User: Which surface of this nucleoside triphosphate hydrolase does the minibinder cover?

Target: MKNVIILNGAPGIGKDTIAEIISRKWEYKNLSFKQPMFAIARAVLGSADFARFTARYHDRKHKEVKCDFLGDRSPREFMIHISENFVKPTLGKNQFGKLLCDSALTSPFNCIVSDGGFDEEVEHVAAHEALNVFVVRLHRDSMTFEGDSRKHIRRPDLICDTYHELDFDMTTGEPEDDAQKILDMVSDVALKL

Starting binder: GDDDDGKVTKEEYEILKKALEAALKKAMDKGVDDFTDEEDDELAKHIFKFFAALEKKKKKKRR

Predicted starting complex, target first:
């Protein structure tokens, strides 16, 4: 049975770095709930404007600045527009979770996800009995979700044999050691099932 | 008129929806950075057809 690890932590806590290490060293497939939104953005904008969009989306100075090529939306607002005003109303609020589950089921590898943070994502993924799902809440003393729409996911009502929630305290400057410890913690739970 | 019947059948809507879902599944599996130009064009075609169908469904007769 496939293991799916969902890293759930504040912006800047290092979850993308952890996911990259686990993917590279232990052959986990890196999946993202946002991938369909980026694909829609690329198709709608074309490659040149998509490159402008992604550069601004990943730059804290520009992510909140309105752009004429995005219909007077900031990069953040444009992604929200795709999600809330196109995908969810037309394809369903569970579409992102469904797409991720379908990809995990067809993958020959275990999966790591670095962009978890919404109950709707977890509700669909946790209901999928063919996957062992581990939400790993990441902690670091100075890090909060302030200014972000995401949160630490706490769904004790969903815990079962195939859905677990774990907590991990990040170590400053030790991302490879943290990645190993996260994977060991998940593996310990999976072996007891 | 520029919107002959102004409607999309339930069957047409479901066909367009399934085509879009399949294209998004491919993007999820492969990642958008690995799309070919043909895959980009195909996704864009499905999105624009779906939007056009939605606009006809929402509007009665508008110029």
């Amino acid at each position: 049975m496939k293991n799916v690890i969902i890293l759930n932590g504040a912006p800047g806590i290092g979850k993308d770095t952890i996911a990259e290490i686990i993917s590279r060293k232990w052959e986990y497939k890196n999946l993202s709930f946002k991938q369909p939104m980026f694909a829609i953005a690329r198709a709608v904008l074309g490659s040149a404007d998509f490159a402008r969009f992604t550069a601004r989306y990943h730059d804290r100075k520009h992510k909140e600045v309105k752009c004429d090529f995005l219909g007077d939306r900031s990069p953040r607002e444009f992604m929200i527009h795709i999600s809330e005003n196109f995908v969810k109303p037309t394809l369903g609020k569970n579409q992102f979770g469904k797409l991720l589950c379908d990809s995990a089921l067809t993958s020959p590898f275990n999966c790591i996800v670095s962009d978890g943070g919404f109950d709707e994502e977890v509700e669909h993924v946790a209901a999928h009995e063919a996957l062992n799902v581990f939400v790993v809440r990441l902690h670091r003393d100075s890090m909060t979700f302030e200014g972000d729409s995401r949160k630490h996911i706490r769904r004790p009502d969903l815990i079962c044999d195939t859905y677990h929630e774990l907590d991990f305290d990040m170590t400053t400057g030790e991302p490879e050691d943290d990645a190993q410890k996260i994977l060991d913690m998940v593996s310990d739970v999976a072996l007891k099932l | 008129g520029d919107d002959d019947d102004g409607k999309v059948t339930k069957e047409e809507y479901e066909i367009l929806k399934k085509a879009l879902e399949a294209a998004l599944k491919k993007a999820m599996d492969k990642g958008v950075d690995d799309f070919t130009d043909e895959e980009d064009d195909e996704l864009a075609k499905h999105i624009f057809k779906f939007f056009a169908a939605l606009e006809k469904k929402k509007k009665k007769k508008r110029r």

Expert: A largely helical, hydrophobic patch including target Pro36, Ala39, Ile40, Phe86, Leu91 and Leu99, bordered by Lys29, Arg42, Asp102 and Ser103. The binder meets it with two helices and their connecting loop. Every structure and verdict here is computed, not measured.

User: What about p.Met28Leu + p.Val32Arg? Binder Met28, in the first helix, touches target Pro36, Leu99, Leu100 and Ser103; loop residue Val32 touches target Gln35, Phe38, Ala39 and Arg42.

Expert: The pair is expected to hurt, and the mutant has no reliable placement. Leucine may lack methionine's reach, or arginine may repel target Arg42.

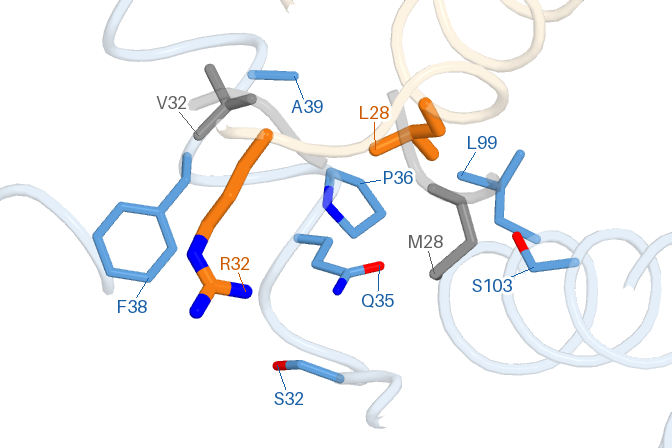
Edits p.Met28Leu + p.Val32Arg near target Pro36, Phe38 and Leu99, with old side chains gray, new ones orange and target residues blue. In every panel, a dashed line is a polar contact in that particular model; the discussion ignores those that don't recur across predictions.

User: And p.Lys25Asn + p.Asp29Asn? In the first helix, Lys25 touches target Asp102, while Asp29 hydrogen-bonds to target Ser103 and, through backbone, Lys29.

Expert: Predicted affinity decreases, and the binding mode becomes uncertain. Both edits remove charges near oppositely charged target residues, so either could be responsible.

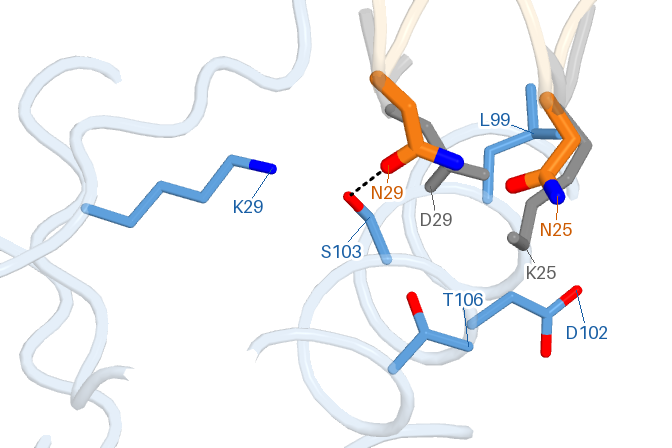
Edits p.Lys25Asn + p.Asp29Asn with target Lys29, Asp102 and Ser103.

User: What of p.Lys17His + p.Asp40Glu? Lys17, in the first helix, rests on target Leu91; Asp40, in the second, forms a salt bridge with target Arg42.

Expert: The prediction is essentially unchanged, so the incumbent, the best design so far, stays. His17 hydrogen-bonds to target Gln95 and the Leu91 backbone, and Glu40 keeps the bridge. Binder Leu20 loses target Phe86, possibly offsetting any gain.

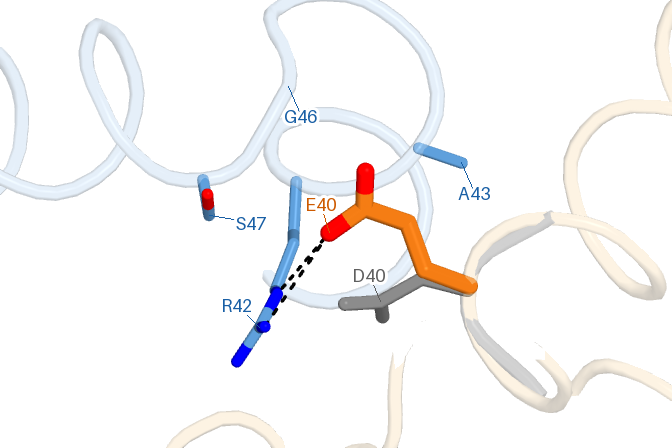
Edit p.Asp40Glu beside target Arg42 and Ala43.

User: How does p.Leu20Lys + p.Glu21Pro fare? These first-helix residues contact target Phe86 and Leu91, and target Gln95, respectively.

Expert: It comes out far behind in the prediction, without a dependable pose. Lysine brings charge to a hydrophobic contact, and proline probably disrupts the helix.

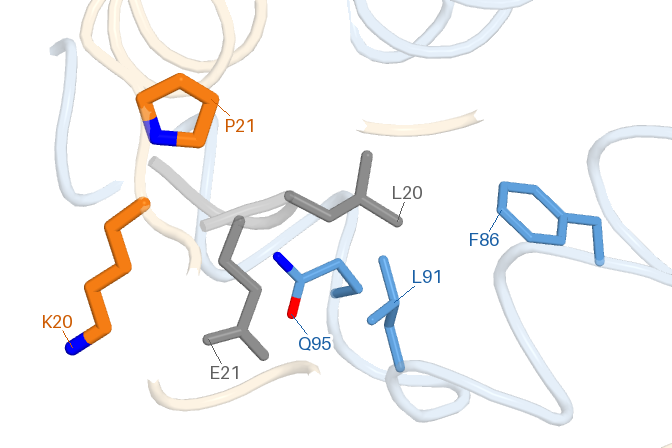
Edits p.Leu20Lys + p.Glu21Pro overlaid on the earlier pose, with target Phe86, Leu91 and Gln95.

User: Consider p.Leu24Trp + p.Asp33Ser. Leu24, in the first helix, nestles against target Pro36, Ile40 and Leu99; Asp33, in the loop, grazes target Arg42.

Expert: This is predicted to diminish binding sharply, and no convincing complex emerges. Tryptophan may be too bulky, though the loop edit could contribute.

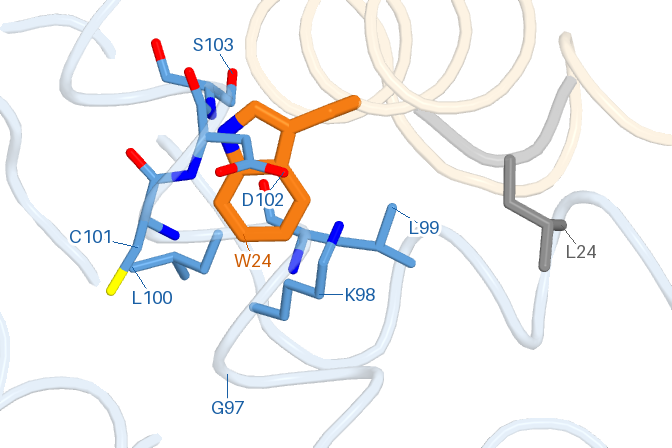
Edit p.Leu24Trp overlaid on the earlier pose, near target Leu99 and Leu100.

User: What does p.Met28Phe do alone, where methionine meets target Pro36, Leu99 and Leu100?

Expert: It is expected to hurt, leaving the placement in doubt. Hydrophobicity seems insufficient: a rigid ring probably fits less well than flexible methionine.

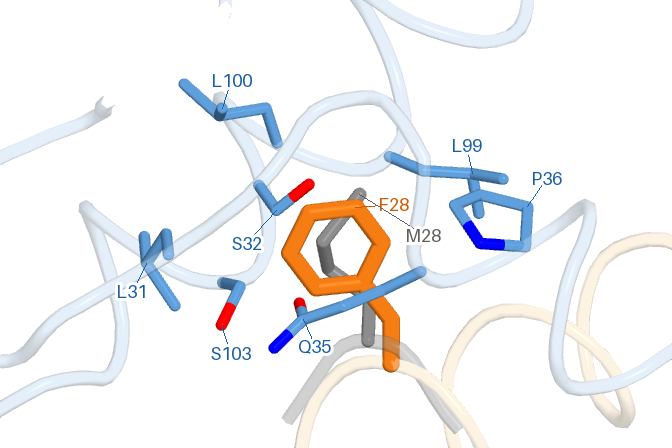
Edit p.Met28Phe among target Pro36, Leu99 and Leu100.

User: And p.Ala27His? This first-helix alanine only brushes target Gln35 and Ala39.

Expert: The mutant comes out behind in the prediction. His27 touches Ala39 and makes a backbone hydrogen bond with Gln35, but binder Val32 loses its packing against target Phe38, Ala39 and Arg42. The larger residue appears to displace the loop.

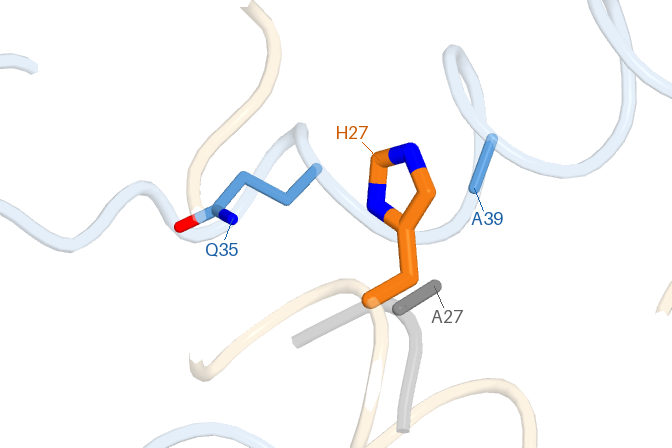
Edit p.Ala27His with target Gln35 and Ala39.

User: Take p.Leu20Glu + p.Leu43Glu. Leu20 lies against target Phe86 and Leu91, and second-helix Leu43 against target Ala39 and Ala43.

Expert: Predicted affinity decreases steeply, with no trustworthy pose. Burying carboxylates against nonpolar surfaces is probably costly, though the two effects cannot be separated.

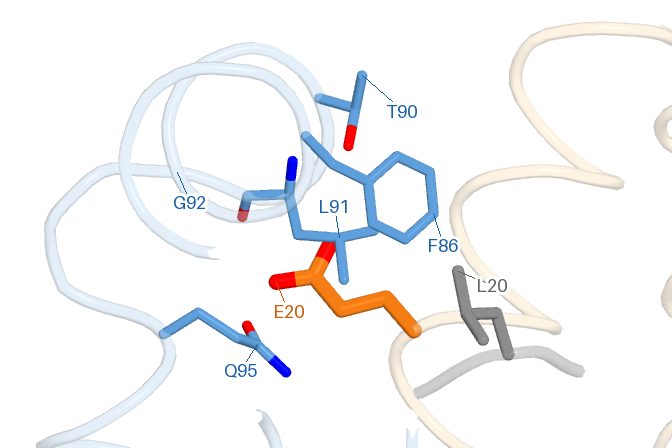
Edit p.Leu20Glu overlaid on the earlier pose, near target Phe86 and Leu91.

User: What happens with p.Asp40Leu, at the salt bridge to target Arg42?

Expert: It is predicted to boost binding and becomes the incumbent. Leu40 packs against Arg42, although the bridge and binder Val32's backbone hydrogen bond to that arginine disappear. Arginine's hydrocarbon stem may reward nonpolar packing more than its exposed tip rewards charge pairing.

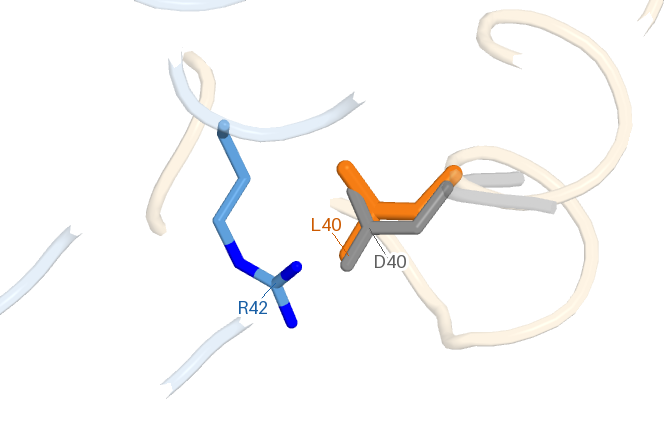
Edit p.Asp40Leu against target Arg42.

User: How about p.Leu20Ala + p.Ala44Val? Leu20 covers target Phe86 and Leu91; second-helix Ala44 faces target Ala43.

Expert: Together they are expected to hurt badly, and the docking is unresolved. Alanine may leave a gap, while valine may crowd a close approach between helices.

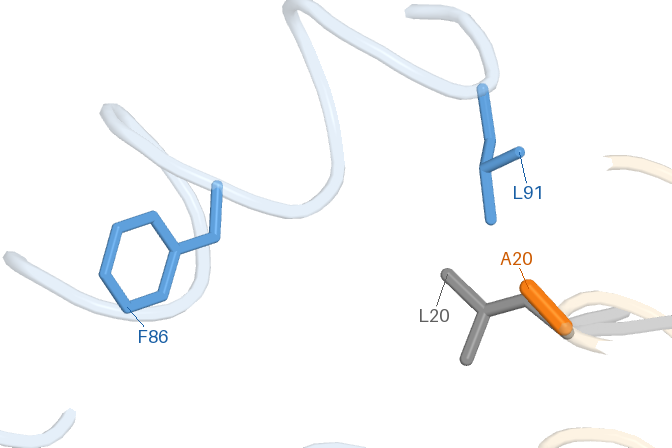
Edit p.Leu20Ala with target Phe86 and Leu91.

User: And p.Lys17Phe + p.Lys25Val? Lys17 touches target Leu91; Lys25 touches target Asp102 and now hydrogen-bonds to target Thr106.

Expert: These fall far behind in the prediction, with no settled arrangement. Valine has no side-chain hydrogen-bonding group and suits helices poorly, but phenylalanine could also be the cause.

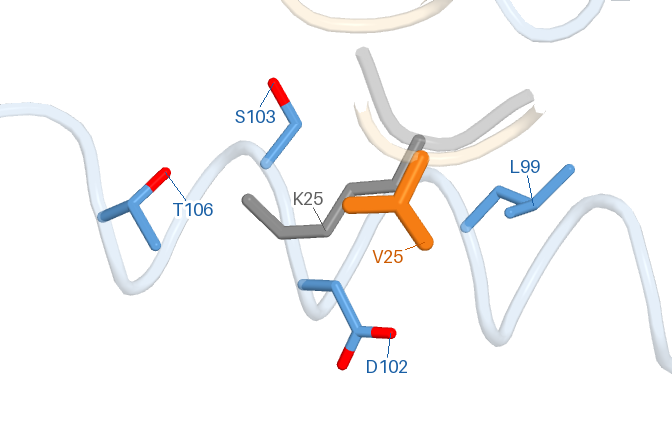
Edit p.Lys25Val near target Asp102 and Thr106.

User: What about p.Lys25Glu + p.Leu43Met, changing that same lysine and the leucine over target Ala39 and Ala43?

Expert: Predicted affinity decreases. Glu25 touches target Leu99 but sits near the like-charged Asp102, and Met43 retains only Ala43. Repulsion or poorer packing may outweigh a new salt bridge between binder Asp29 and target Lys29.

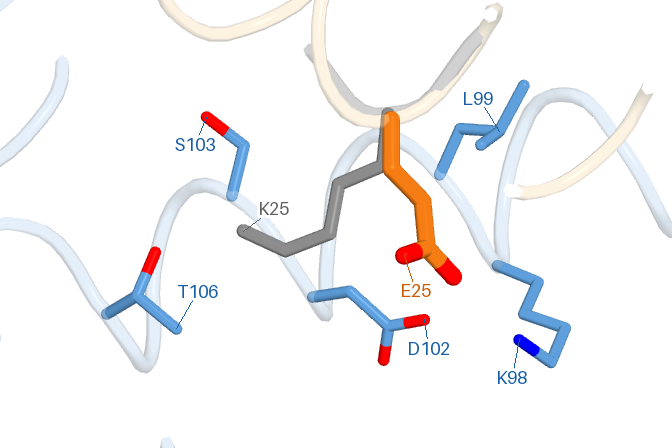
Edit p.Lys25Glu with target Leu99 and Asp102.

User: Consider p.Ala27Gln + p.Val32Pro. Ala27 skims target Gln35 and Ala39; Val32 has a backbone hydrogen bond with Gln35 and contacts target Phe38, Ala39, Arg42 and Phe50.

Expert: The combination is predicted to diminish binding greatly, and its position is unclear. Glutamine may crowd the loop, while proline restricts the backbone and removes its amide hydrogen.

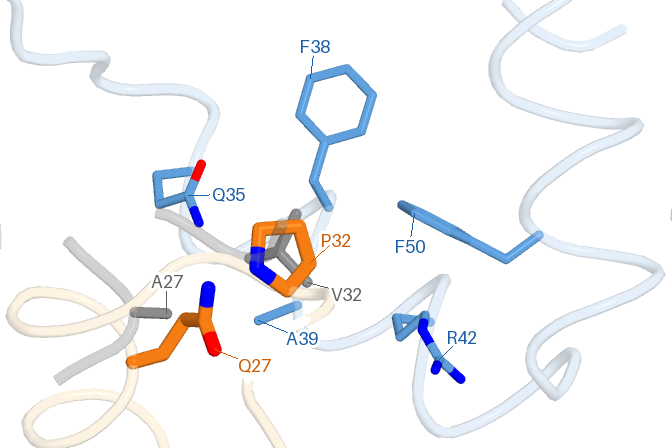
Edits p.Ala27Gln + p.Val32Pro near target Gln35, Phe38 and Ala39.

User: What of p.Asp29Ser + p.Lys45Met? Asp29 bonds to target Lys29 and Ser103; second-helix Lys45 has no consistent target partner.

Expert: They are expected to hurt considerably. Ser29 loses both hydrogen bonds and scarcely reaches Ser103, while Met45 still finds no steady partner. Binder Leu24 also loses target Pro36. That suggests the serine matters more, without isolating it.

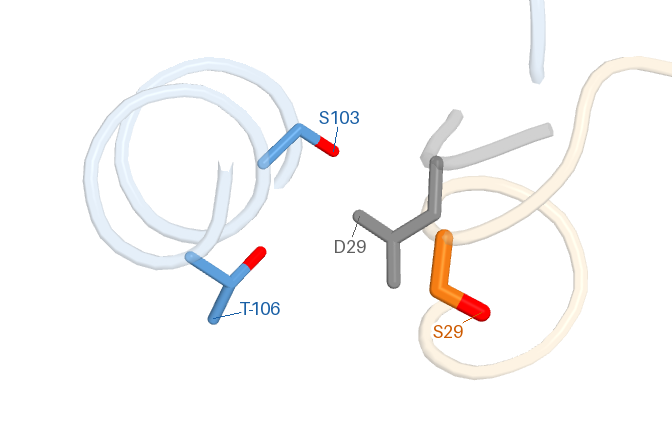
Edit p.Asp29Ser with target Ser103 and Thr106.

User: And p.Asp29Asn + p.Gly31Ile, changing that aspartate again along with a loop glycine that lightly touches target Gln35?

Expert: Predicted affinity decreases markedly, and no credible pose remains. The lost charge may matter, or isoleucine may resist a turn that glycine permits.

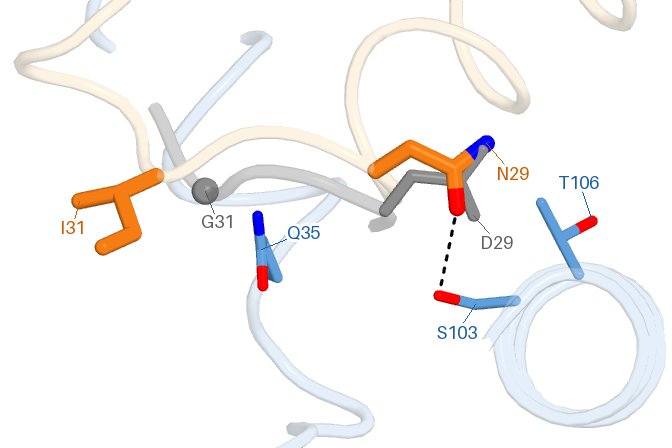
Edits p.Asp29Asn + p.Gly31Ile near target Gln35 and Ser103.

User: How does p.Lys25Gln + p.Ile47Val fare? Lys25 meets target Asp102 and Thr106; second-helix Ile47 rests on target Ile40.

Expert: It comes out far ahead in the prediction, and both edits join Leu40 in the incumbent. Gln25 lies against target Leu99 and hydrogen-bonds to its backbone. Val47 shifts to target Ala43, which binder Phe48 now also touches. Glutamine may combine suitable reach with a neutral amide, and valine may let the helix reseat; neither can be credited alone.

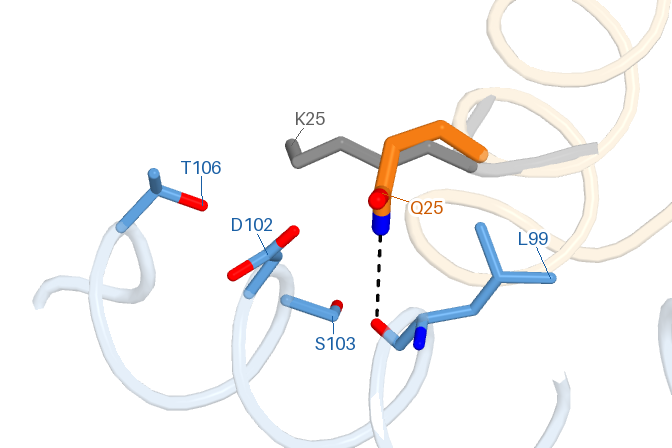
Edit p.Lys25Gln with target Leu99, Asp102 and Thr106.

User: What does p.Met28Tyr do, where methionine still contacts target Pro36, Leu99 and Leu100?

Expert: It is predicted to diminish binding substantially. Tyr28 keeps those partners, adds target Leu31, Ser32, Gln35 and Ser103, and hydrogen-bonds to the Ser32 backbone. However, binder Val32 loses target Phe38 and its bond to Gln35. As with phenylalanine, the ring may fit poorly, here apparently at the loop's expense.

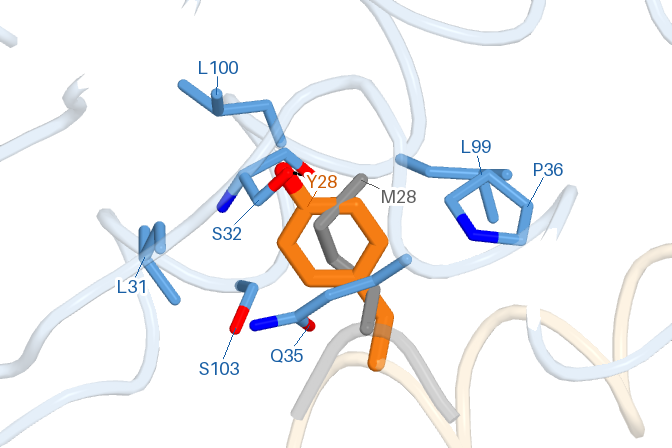
Edit p.Met28Tyr among target Ser32, Gln35, Pro36 and Leu99.

User: And p.Asp29Ser alone, where aspartate bonds to target Lys29 and Ser103?

Expert: The mutant lands far behind in the prediction. Ser29 keeps the backbone bond with Lys29 but loses Ser103, and binder Val47 and Phe48 leave target Ala43. Aspartate's carboxylate probably helps position the binder, consistent with both asparagine-containing mutants.

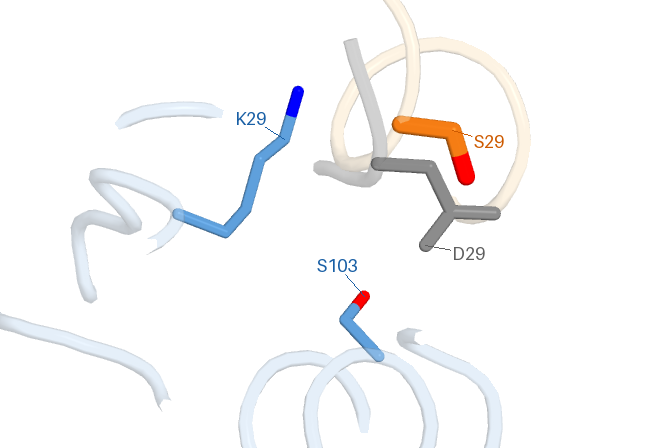
Edit p.Asp29Ser with target Lys29 and Ser103.

User: Which design is best overall?

Expert: The one carrying p.Lys25Gln + p.Asp40Leu + p.Ile47Val, which is far ahead of the start in the prediction and has a confidently modelled interface.

Final binder: GDDDDGKVTKEEYEILKKALEAALQKAMDKGVDDFTDEELDELAKHVFKFFAALEKKKKKKRR

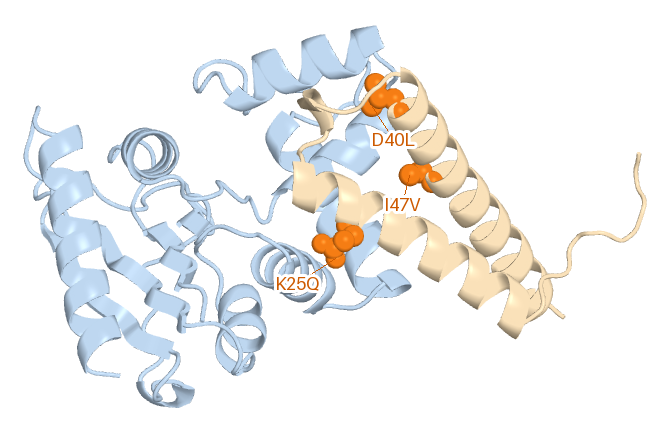
The final complex, with the target pale blue, the binder pale orange and side chains differing from the start as orange spheres.

User: So what does this target want?

Expert: The predictions favor a closely fitted hydrophobic face. Binder Leu20 covers target Phe86 and Leu91, Leu24 meets target Pro36 and Ile40, and flexible Met28 reaches target Leu99 and Leu100. Binder Val32 holds the loop against target Phe38, and Leu43 covers target Ala39. Support for the leucines and Val32 comes from paired edits, so it is less direct. Binder Phe50, Phe51 and Leu54 also meet target Phe86, but are untested.

At the edges, they favor binder Asp29 bonding to target Ser103, nonpolar Leu40 along target Arg42, and neutral Gln25 together with compact Val47. They disfavor aromatic rings at binder position 28, bulk at 27 and serine at 29. More tentatively, avoid charges on the hydrophobic face, an acid near target Asp102, and proline at binder positions 21 or 32. Extra contacts are not expected to help when they dislodge the loop.